Researcher: The target is a putative low-complexity protein from Allocoleopsis.

Target sequence: MANTEHLALLQQGTTLWNEWRAQYPEIQPNLRQARLRGWSLQGVNFVGADLREANLYEADLSQSRLNGANCNSADLRKVNLAMADLSEANLISADLRKANLTQANLTSANLKVAFLRQANLQKANLSEANLEGADLSGVNLKGARINRVNLKTANLTGVDLTQLDGMEVIMPDQTT

Starting minibinder: MNYTAEELVELFLAIYVGAPDSDSEGYWDEKVAFRKALKAFAADPEGREEAIREAARAKREGKMSGRYFLLFKSLLAED

Predicted starting complex, target first:
Amino acid sequence: MANTEHLALLQQGTTLWNEWRAQYPEIQPNLRQARLRGWSLQGVNFVGADLREANLYEADLSQSRLNGANCNSADLRKVNLAMADLSEANLISADLRKANLTQANLTSANLKVAFLRQANLQKANLSEANLEGADLSGVNLKGARINRVNLKTANLTGVDLTQLDGMEVIMPDQTT
Amino acid sequence: MNYTAEELVELFLAIYVGAPDSDSEGYWDEKVAFRKALKAFAADPEGREEAIREAARAKREGKMSGRYFLLFKSLLAED
């Protein structure tokens, strides 16, 4: 369950939230199972936050900081994560179907068994990300960086790999 | 809340394999119910085995691809 004081602070807006984060950087926000559907969270500082099982359906997290956040099993369908920093985030089994991840930083993110069907990863940086078992069917990867990505057992049905504009593609293609 | 292994697999298929683009809170509530039931099956060795057998049955009947069967097993292994 989310910490009620943390959720109450977030309800007052991202400006006050980010000031609190700057003042008390040692406190890990607890937003586990928080109901944040459709919230306007542009530029929010969620670095290291606990967002496990949170409902972020159609929330706007564009340009947010989610570095090292725990988003395990979060509902992120149709979320706007354009230009967000998700480096090293835990996105294990997160539901990202139809999410906007354009230009997102997913470097070293753990997306194991994540649901990414029809997500937009155009120009995203997925370098060193773990996508083992992830469902990437219908994903837009045009211009994305996928160097050293783990795609073991991932579903790539309907993915147009010719859209990897200028990017070197490294596939663990002999592993099953 | 007491789901059978068959109901657990049906819920998985509805939510993750064939779910429409629903924006209702009820859809989120279904995912919460699934996660709660999944944790209960994962915590009981006999329940875990029964859930895997039922998923394997769904795969044999063509309701679930081999890839989604592996995904289901991975979810049972995660906390």

Modeller: All structures and binding outcomes here are computed predictions, not measurements.

Researcher: Would A19E with S22K be a step backward for this binder?

Modeller: Yes, predicted binding worsens. In the starting design, our template, Ala19 on helix 1 grazes the target's Arg97 and Arg117, while the backbone of loop residue Ser22 hydrogen-bonds to its Arg77. The mutant cannot be placed on the target with confidence, so the contacts offer no explanation. The template stays.

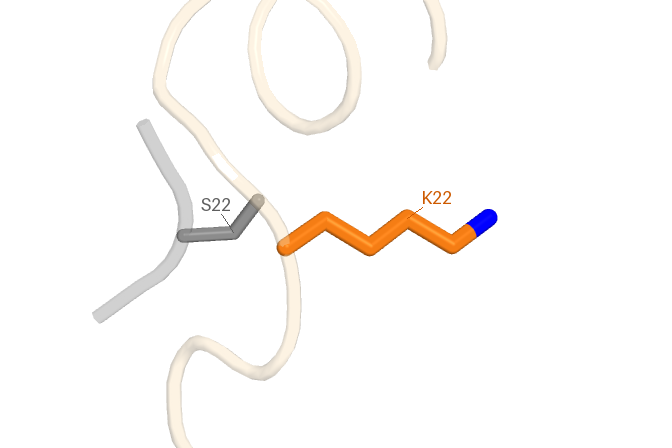
S22K with the mutant laid onto the earlier pose, old side chain gray and new orange; target residues, blue in close-ups, are too distant to appear. Each close-up shows one of several predicted models, with close polar atoms joined by dashes; only those that persist from model to model count as bonds in the text.

Researcher: Would A19G with R57K help or hurt?

Modeller: Neither, really, in the prediction. Gly19 brushes the same target arginines as alanine, and position 57 on helix 3 makes no lasting contact with either side chain. The binder's Glu25 loses its hydrogen bond to target Asn55, apparently at little cost. Neither replacement is kept.

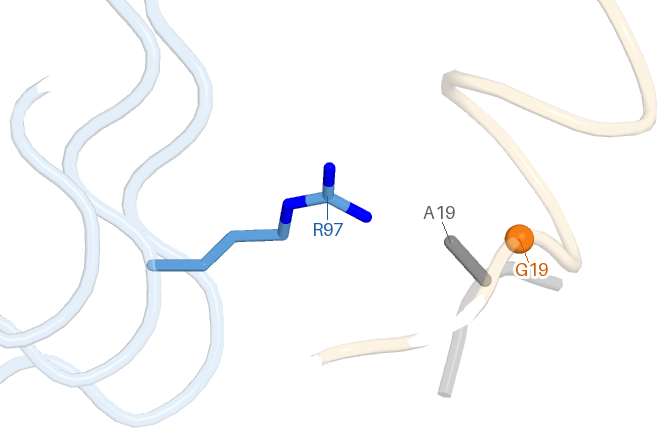
A19G with target Arg97.

Researcher: Briefly, what is the expected effect of S22R with S24D?

Modeller: They are expected to enhance binding greatly. The backbone hydrogen bond at position 22 moves from target Arg77 to Arg97. Nearby in the loop, Ser24 only skims target Arg37, whereas Asp24 bonds to Arg77 through its backbone. An acidic residue may suit this arginine-rich patch, though neither replacement is isolated. The binder's Arg67 and Leu70 gain packing on target Gly133 and Glu132, respectively, while its Glu25 and Tyr27 lose hydrogen bonds. This becomes the template.

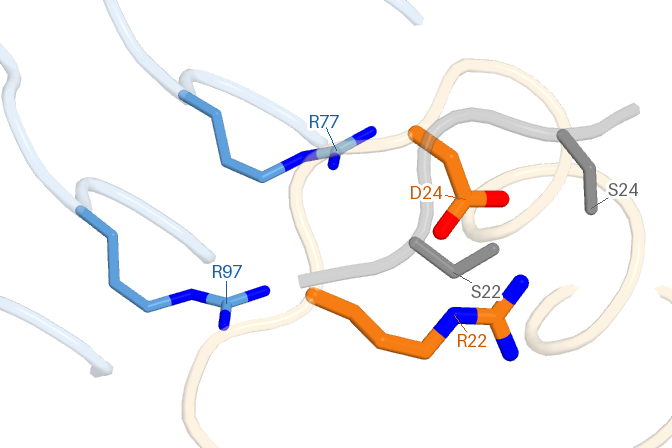
S22R and S24D with target Arg77 and Arg97, the old binder laid onto the new pose.

Researcher: Evaluate W28I with Y68S: better binder, worse binder, or equivalent?

Modeller: A much worse binder, as modelled. Trp28 on helix 2 lies against the target's Gln33, Arg35, Asn55 and Asp75 and hydrogen-bonds to its Glu53 backbone. Tyr68 on helix 4 hardly reaches target Phe115. The mutant has no reliable pose. Losing the broad indole ring is a plausible cause, but Y68S may contribute. Both are dropped.

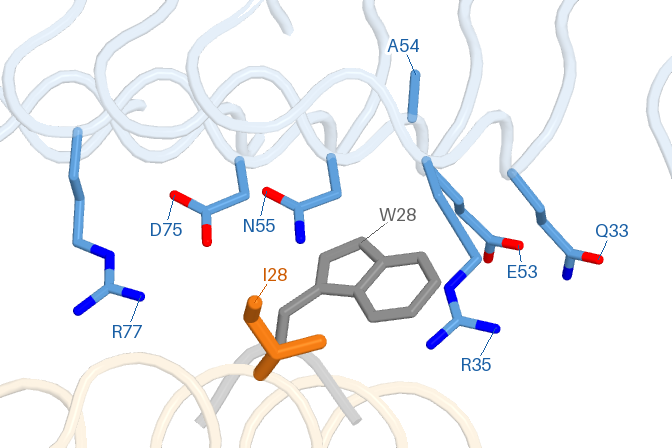
W28I with target residues including Arg35, Glu53, Asn55 and Asp75.

Researcher: Is the P20E, R22S mutant an improvement over the template?

Modeller: No, it's predicted to be on par. Pro20 in the loop has a backbone hydrogen bond to target Arg97, but Glu20 makes no steady contact. Ser22 returns its backbone bond from Arg97 to Arg77, and the binder's Asp23 and Asp24 lose theirs. This suggests that the loop can trade bonds cheaply and that Arg22 is not essential. The template stays.

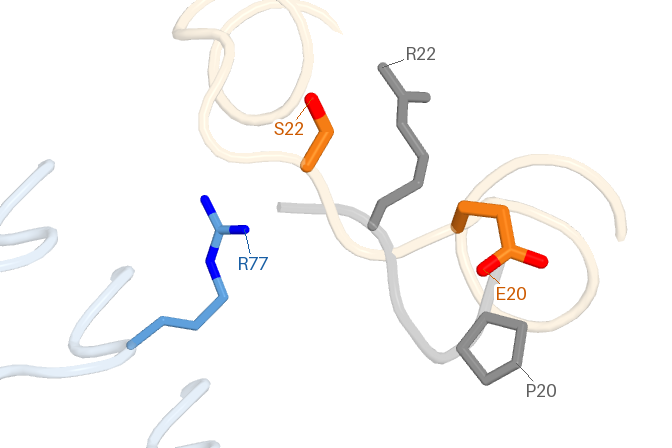
R22S and P20E with target Arg77, the old binder laid onto the new pose.

Researcher: Would Y16L with D79W set the binder back?

Modeller: Yes, predicted binding worsens sharply. Like Tyr16, Leu16 on helix 1 rests against target Phe115, and it adds a backbone bond to Arg97. At the binder's tail, Asp79's backbone bond to target Arg52 gives way to a tryptophan that only grazes Asn72, Ser73 and Ser93. The pose shifts, and the binder's Asp21 swaps its salt bridge from target Arg117 to Lys98. Either the lost aromatic pairing or the bulky tail could be responsible. Neither replacement is kept.

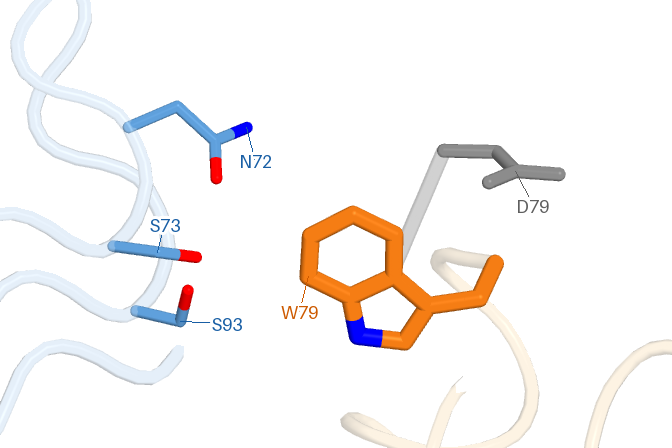
D79W with target Asn72, Ser73 and Ser93, the old binder laid onto the new pose.

Researcher: Would P20A, G47N and S74V together help or hurt?

Modeller: Help, according to the prediction. Ala20 keeps the backbone bond to target Arg97, and position 47 on helix 3 stays out of contact. On helix 4, Ser74 only brushes the target's Ile92, Lys112 and Val113, whereas Val74 settles against Val113. That hydrophobic match is an appealing explanation, though it isn't isolated. In the binder's loop, Arg22 switches its backbone bond to target Arg77, and Asp23 and Asp24 lose backbone bonds. All three replacements enter the template.

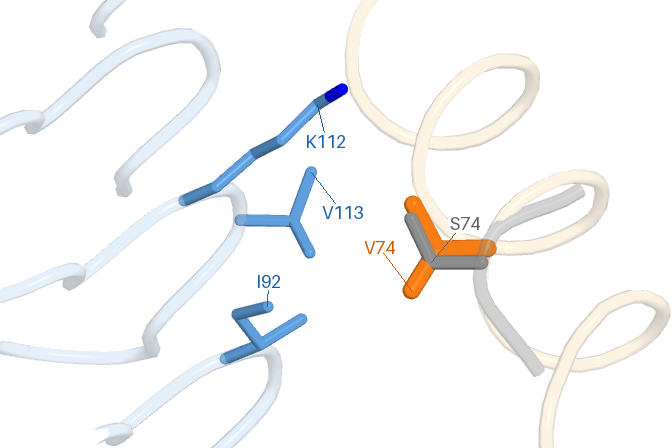
S74V with target Ile92, Lys112 and Val113.

Researcher: In short, what should W28A with D79Y do to binding?

Modeller: They are expected to diminish it. Of Trp28's broad footprint, alanine retains only packing on target Asp75, and the hydrogen bond to the Glu53 backbone goes. Asp79 is by now only lightly touching target Arg32 and Arg52, and Tyr79 makes no lasting contact. The binder's Tyr68 also comes away from target Phe115. The missing indole looks the likelier cause. The template stays.

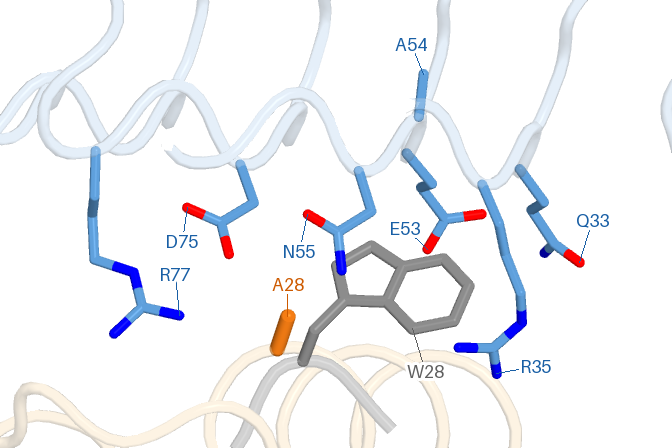
W28A with target residues including Gln33, Arg35, Asn55 and Asp75.

Researcher: Evaluate A20E with D79E: better, worse, or equivalent?

Modeller: Equivalent, as computed. Glu20 keeps the bond to target Arg97, which uses the binder's backbone and so needs no particular side chain. Glu79 preserves the tail's charge and merely skims target Arg32. Neither adds a salt bridge, and neither is carried forward.

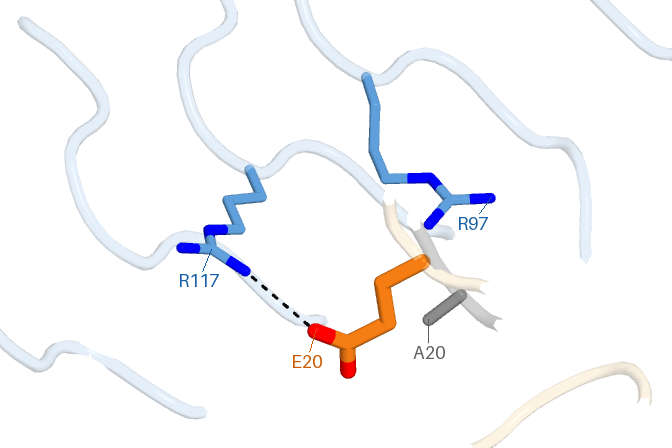
A20E with target Arg97 and Arg117.

Researcher: Does D29M with L70Y improve on the template?

Modeller: No, it's on par in the model. On helix 2, Met29 gives up Asp29's salt bridge with target Arg35. On helix 4, Tyr70 covers the target's Lys112, Val113 and Glu132, as leucine does. The binder's Val32 gains packing on target Gln33, while its Glu25 and Trp28 lose some packing and its Asp23 loses a salt bridge to target Lys78. The changes may be minor or may cancel. The template stays.

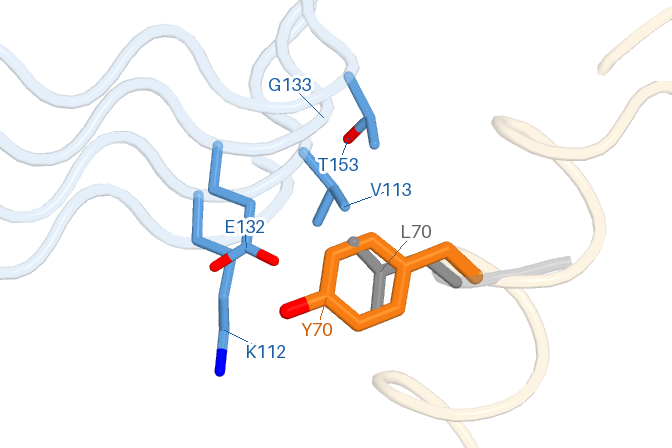
L70Y with target residues including Lys112, Val113 and Glu132.

Researcher: Would L70R with L75V be a step backward?

Modeller: Yes, modelled binding worsens. Arg70 leaves the patch that leucine covers and hydrogen-bonds to target Thr153 instead. Val75, also on helix 4, loses Leu75's faint contact with target Ser73 and Ser93, and the binder's Asp23 loses its Lys78 salt bridge. Since tyrosine is tolerated at 70, that site may want a large, uncharged side chain that stays on Val113. Both replacements are dropped.

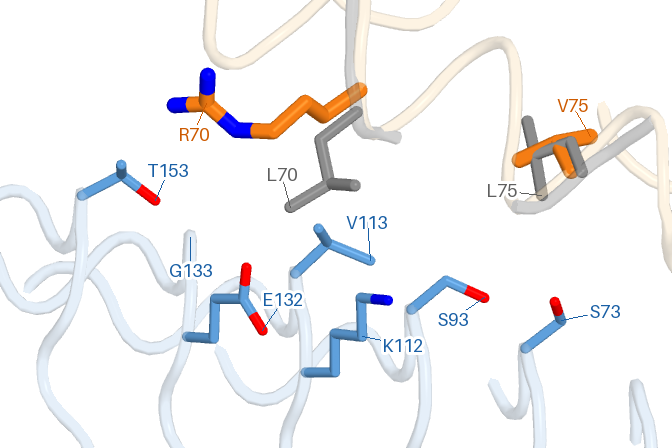
L70R and L75V with target residues including Ser73, Ser93, Val113 and Thr153.

Researcher: Would E25N, W28Q and V74W help or hurt the interaction?

Modeller: Hurt, the prediction says. Asn25 on helix 2 keeps glutamate's packing on target Arg37 and adds a hydrogen bond. Gln28 hydrogen-bonds to the target backbone at Glu53 and Ser73, but retains packing only on Asp75. Trp74 leaves target Val113 for Asn72, Ile92 and Ser93, and the binder's Arg35 loses packing on target Ser73. Extra hydrogen bonds seem a poor substitute for the original packing, though no replacement can be singled out. The template stays.

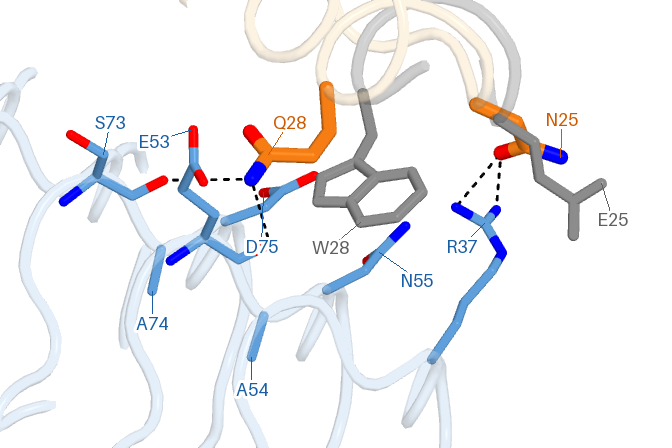
W28Q and E25N with target residues including Arg37, Glu53, Ser73 and Asp75.

Researcher: What is the expected effect of Y27W with L71A?

Modeller: They are expected to diminish binding greatly. Tyr27 on helix 2 leans on target Arg77, which Trp27 scarcely reaches. Leu71 on helix 4 spans the target's Ser93, Val113 and Phe115, while alanine reaches only Val113, probably leaving a hydrophobic patch poorly covered. The binder's Lys31 gains a salt bridge to target Asp75, and its Asp23 loses the one to Lys78. Either replacement could matter, and neither is kept.

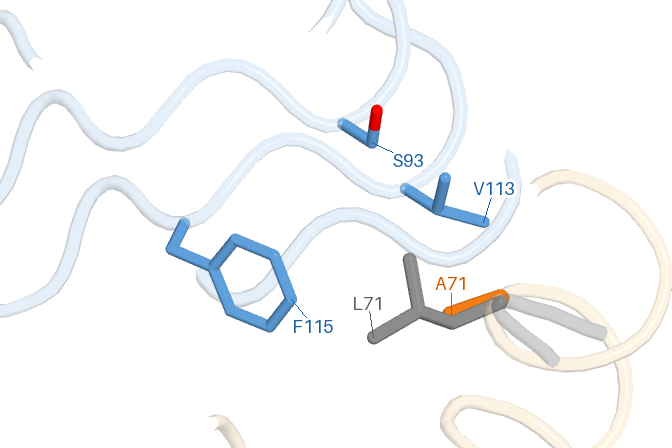
L71A with target Ser93, Val113 and Phe115.

Researcher: Evaluate Y16Q, R35H and L70R together.

Modeller: A far worse binder, by prediction. Gln16 largely loses tyrosine's contact with target Phe115. The binder's Arg35, on helix 2, packs against target Glu53 and Ser73 and forms a salt bridge with Glu53. Histidine, shorter and mostly neutral, barely reaches either. Arg70 again turns toward target Thr153. With several sites disturbed together, the loss cannot be apportioned. The template stays.

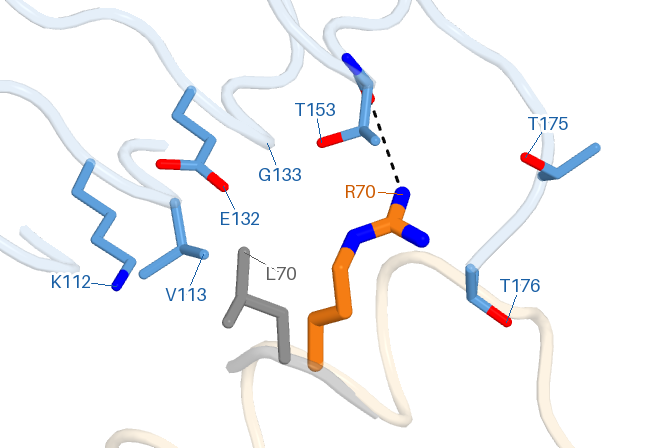
L70R with target residues including Lys112, Val113, Glu132 and Thr153.

Researcher: Is the Y27L, E78S mutant an improvement?

Modeller: Yes, a predicted improvement. Leu27 still lies against target Arg77, so an aromatic ring seems unnecessary there. In the tail, Ser78 gives up Glu78's hydrogen bonds to target Ser73 and Ser93. Meanwhile the binder's Arg22, Asp23 and Asp24 regain backbone bonds to target Arg97, Tyr57 and Arg77, respectively, with Arg22 releasing Arg77. The loop may sit better, but the contacts don't show which replacement helps. Both enter the template.

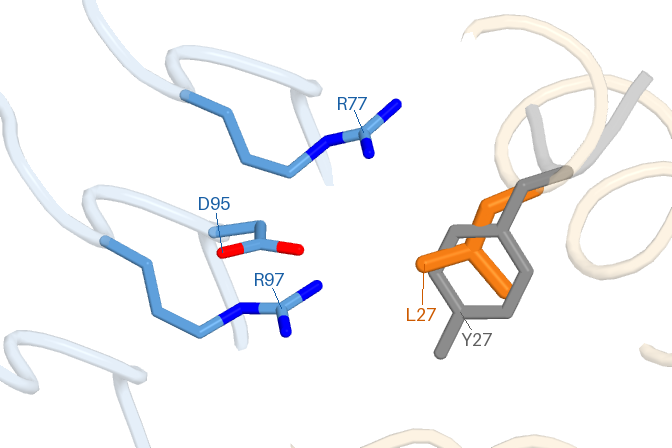
Y27L with target Arg77, Asp95 and Arg97.

Researcher: Would K31E with L71I be a step backward?

Modeller: Yes, predicted binding falls steeply. Lys31 on helix 2 forms a salt bridge with target Asp95, despite sitting near the positive Arg97. Glu31 puts a negative charge beside Asp95 instead. Ile71 retains leucine's contacts with target Val113 and Phe115, and the binder's Arg22 loses its bond to Arg97. The charge reversal is the likelier cause, although isoleucine's branching may also matter. Both are dropped.

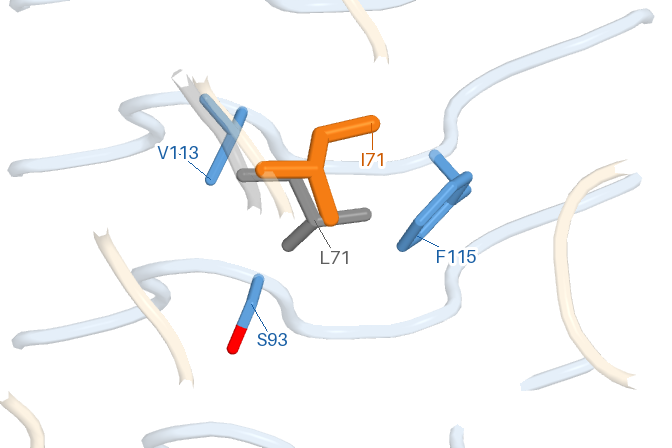
L71I with target Ser93, Val113 and Phe115.

Researcher: Which design is best overall?

Modeller: The template carrying P20A, S22R, S24D, Y27L, G47N, S74V and E78S. It is predicted to bind far better than the starting design, with a confidently modelled interface.

Final sequence: MNYTAEELVELFLAIYVGAADRDDEGLWDEKVAFRKALKAFAADPENREEAIREAARAKREGKMSGRYFLLFKVLLASD

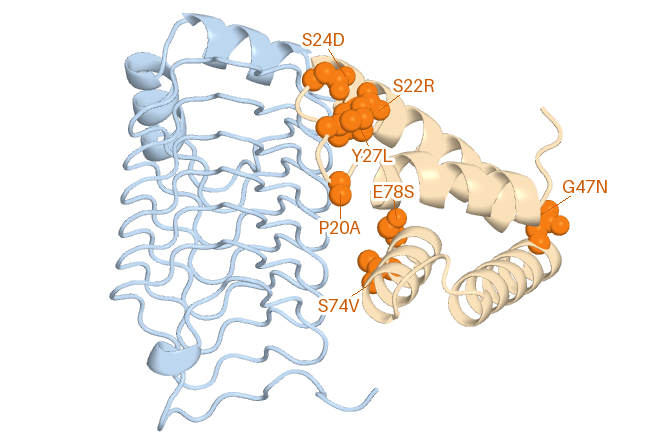
The final complex, target pale blue and binder pale orange, with side chains that differ from the start as orange spheres.

Researcher: What does this target want from a binder?

Modeller: The replacements come in groups, so each preference is an inference. On binder helix 2, the predictions favor a broad tryptophan at 28, leucine at 27 against target Arg77, and positive side chains at 31 and 35 facing target Asp95 and Glu53.

Around the target's Val113 and Phe115, they favor hydrophobic cover from the binder's Tyr16, Leu71, Val74 and a leucine or tyrosine at 70. The binder's Arg67 extends this edge to target Asp135.

Facing the target's basic residues, they favor an acidic loop that offers backbone hydrogen bonds. In the final model, the binder's Asp21, Asp23, and neighbouring Glu25 and Asp29 pair with target Arg117, Lys78, Arg37 and Arg35, respectively. Binder positions 20 and 22 allow some variety.

The predictions argue against shrinking the binder's Trp28 or Leu71, replacing its Tyr16 or Arg35, or introducing a negative charge at 31, arginine at 70, or a bulky aromatic at 74 or 79.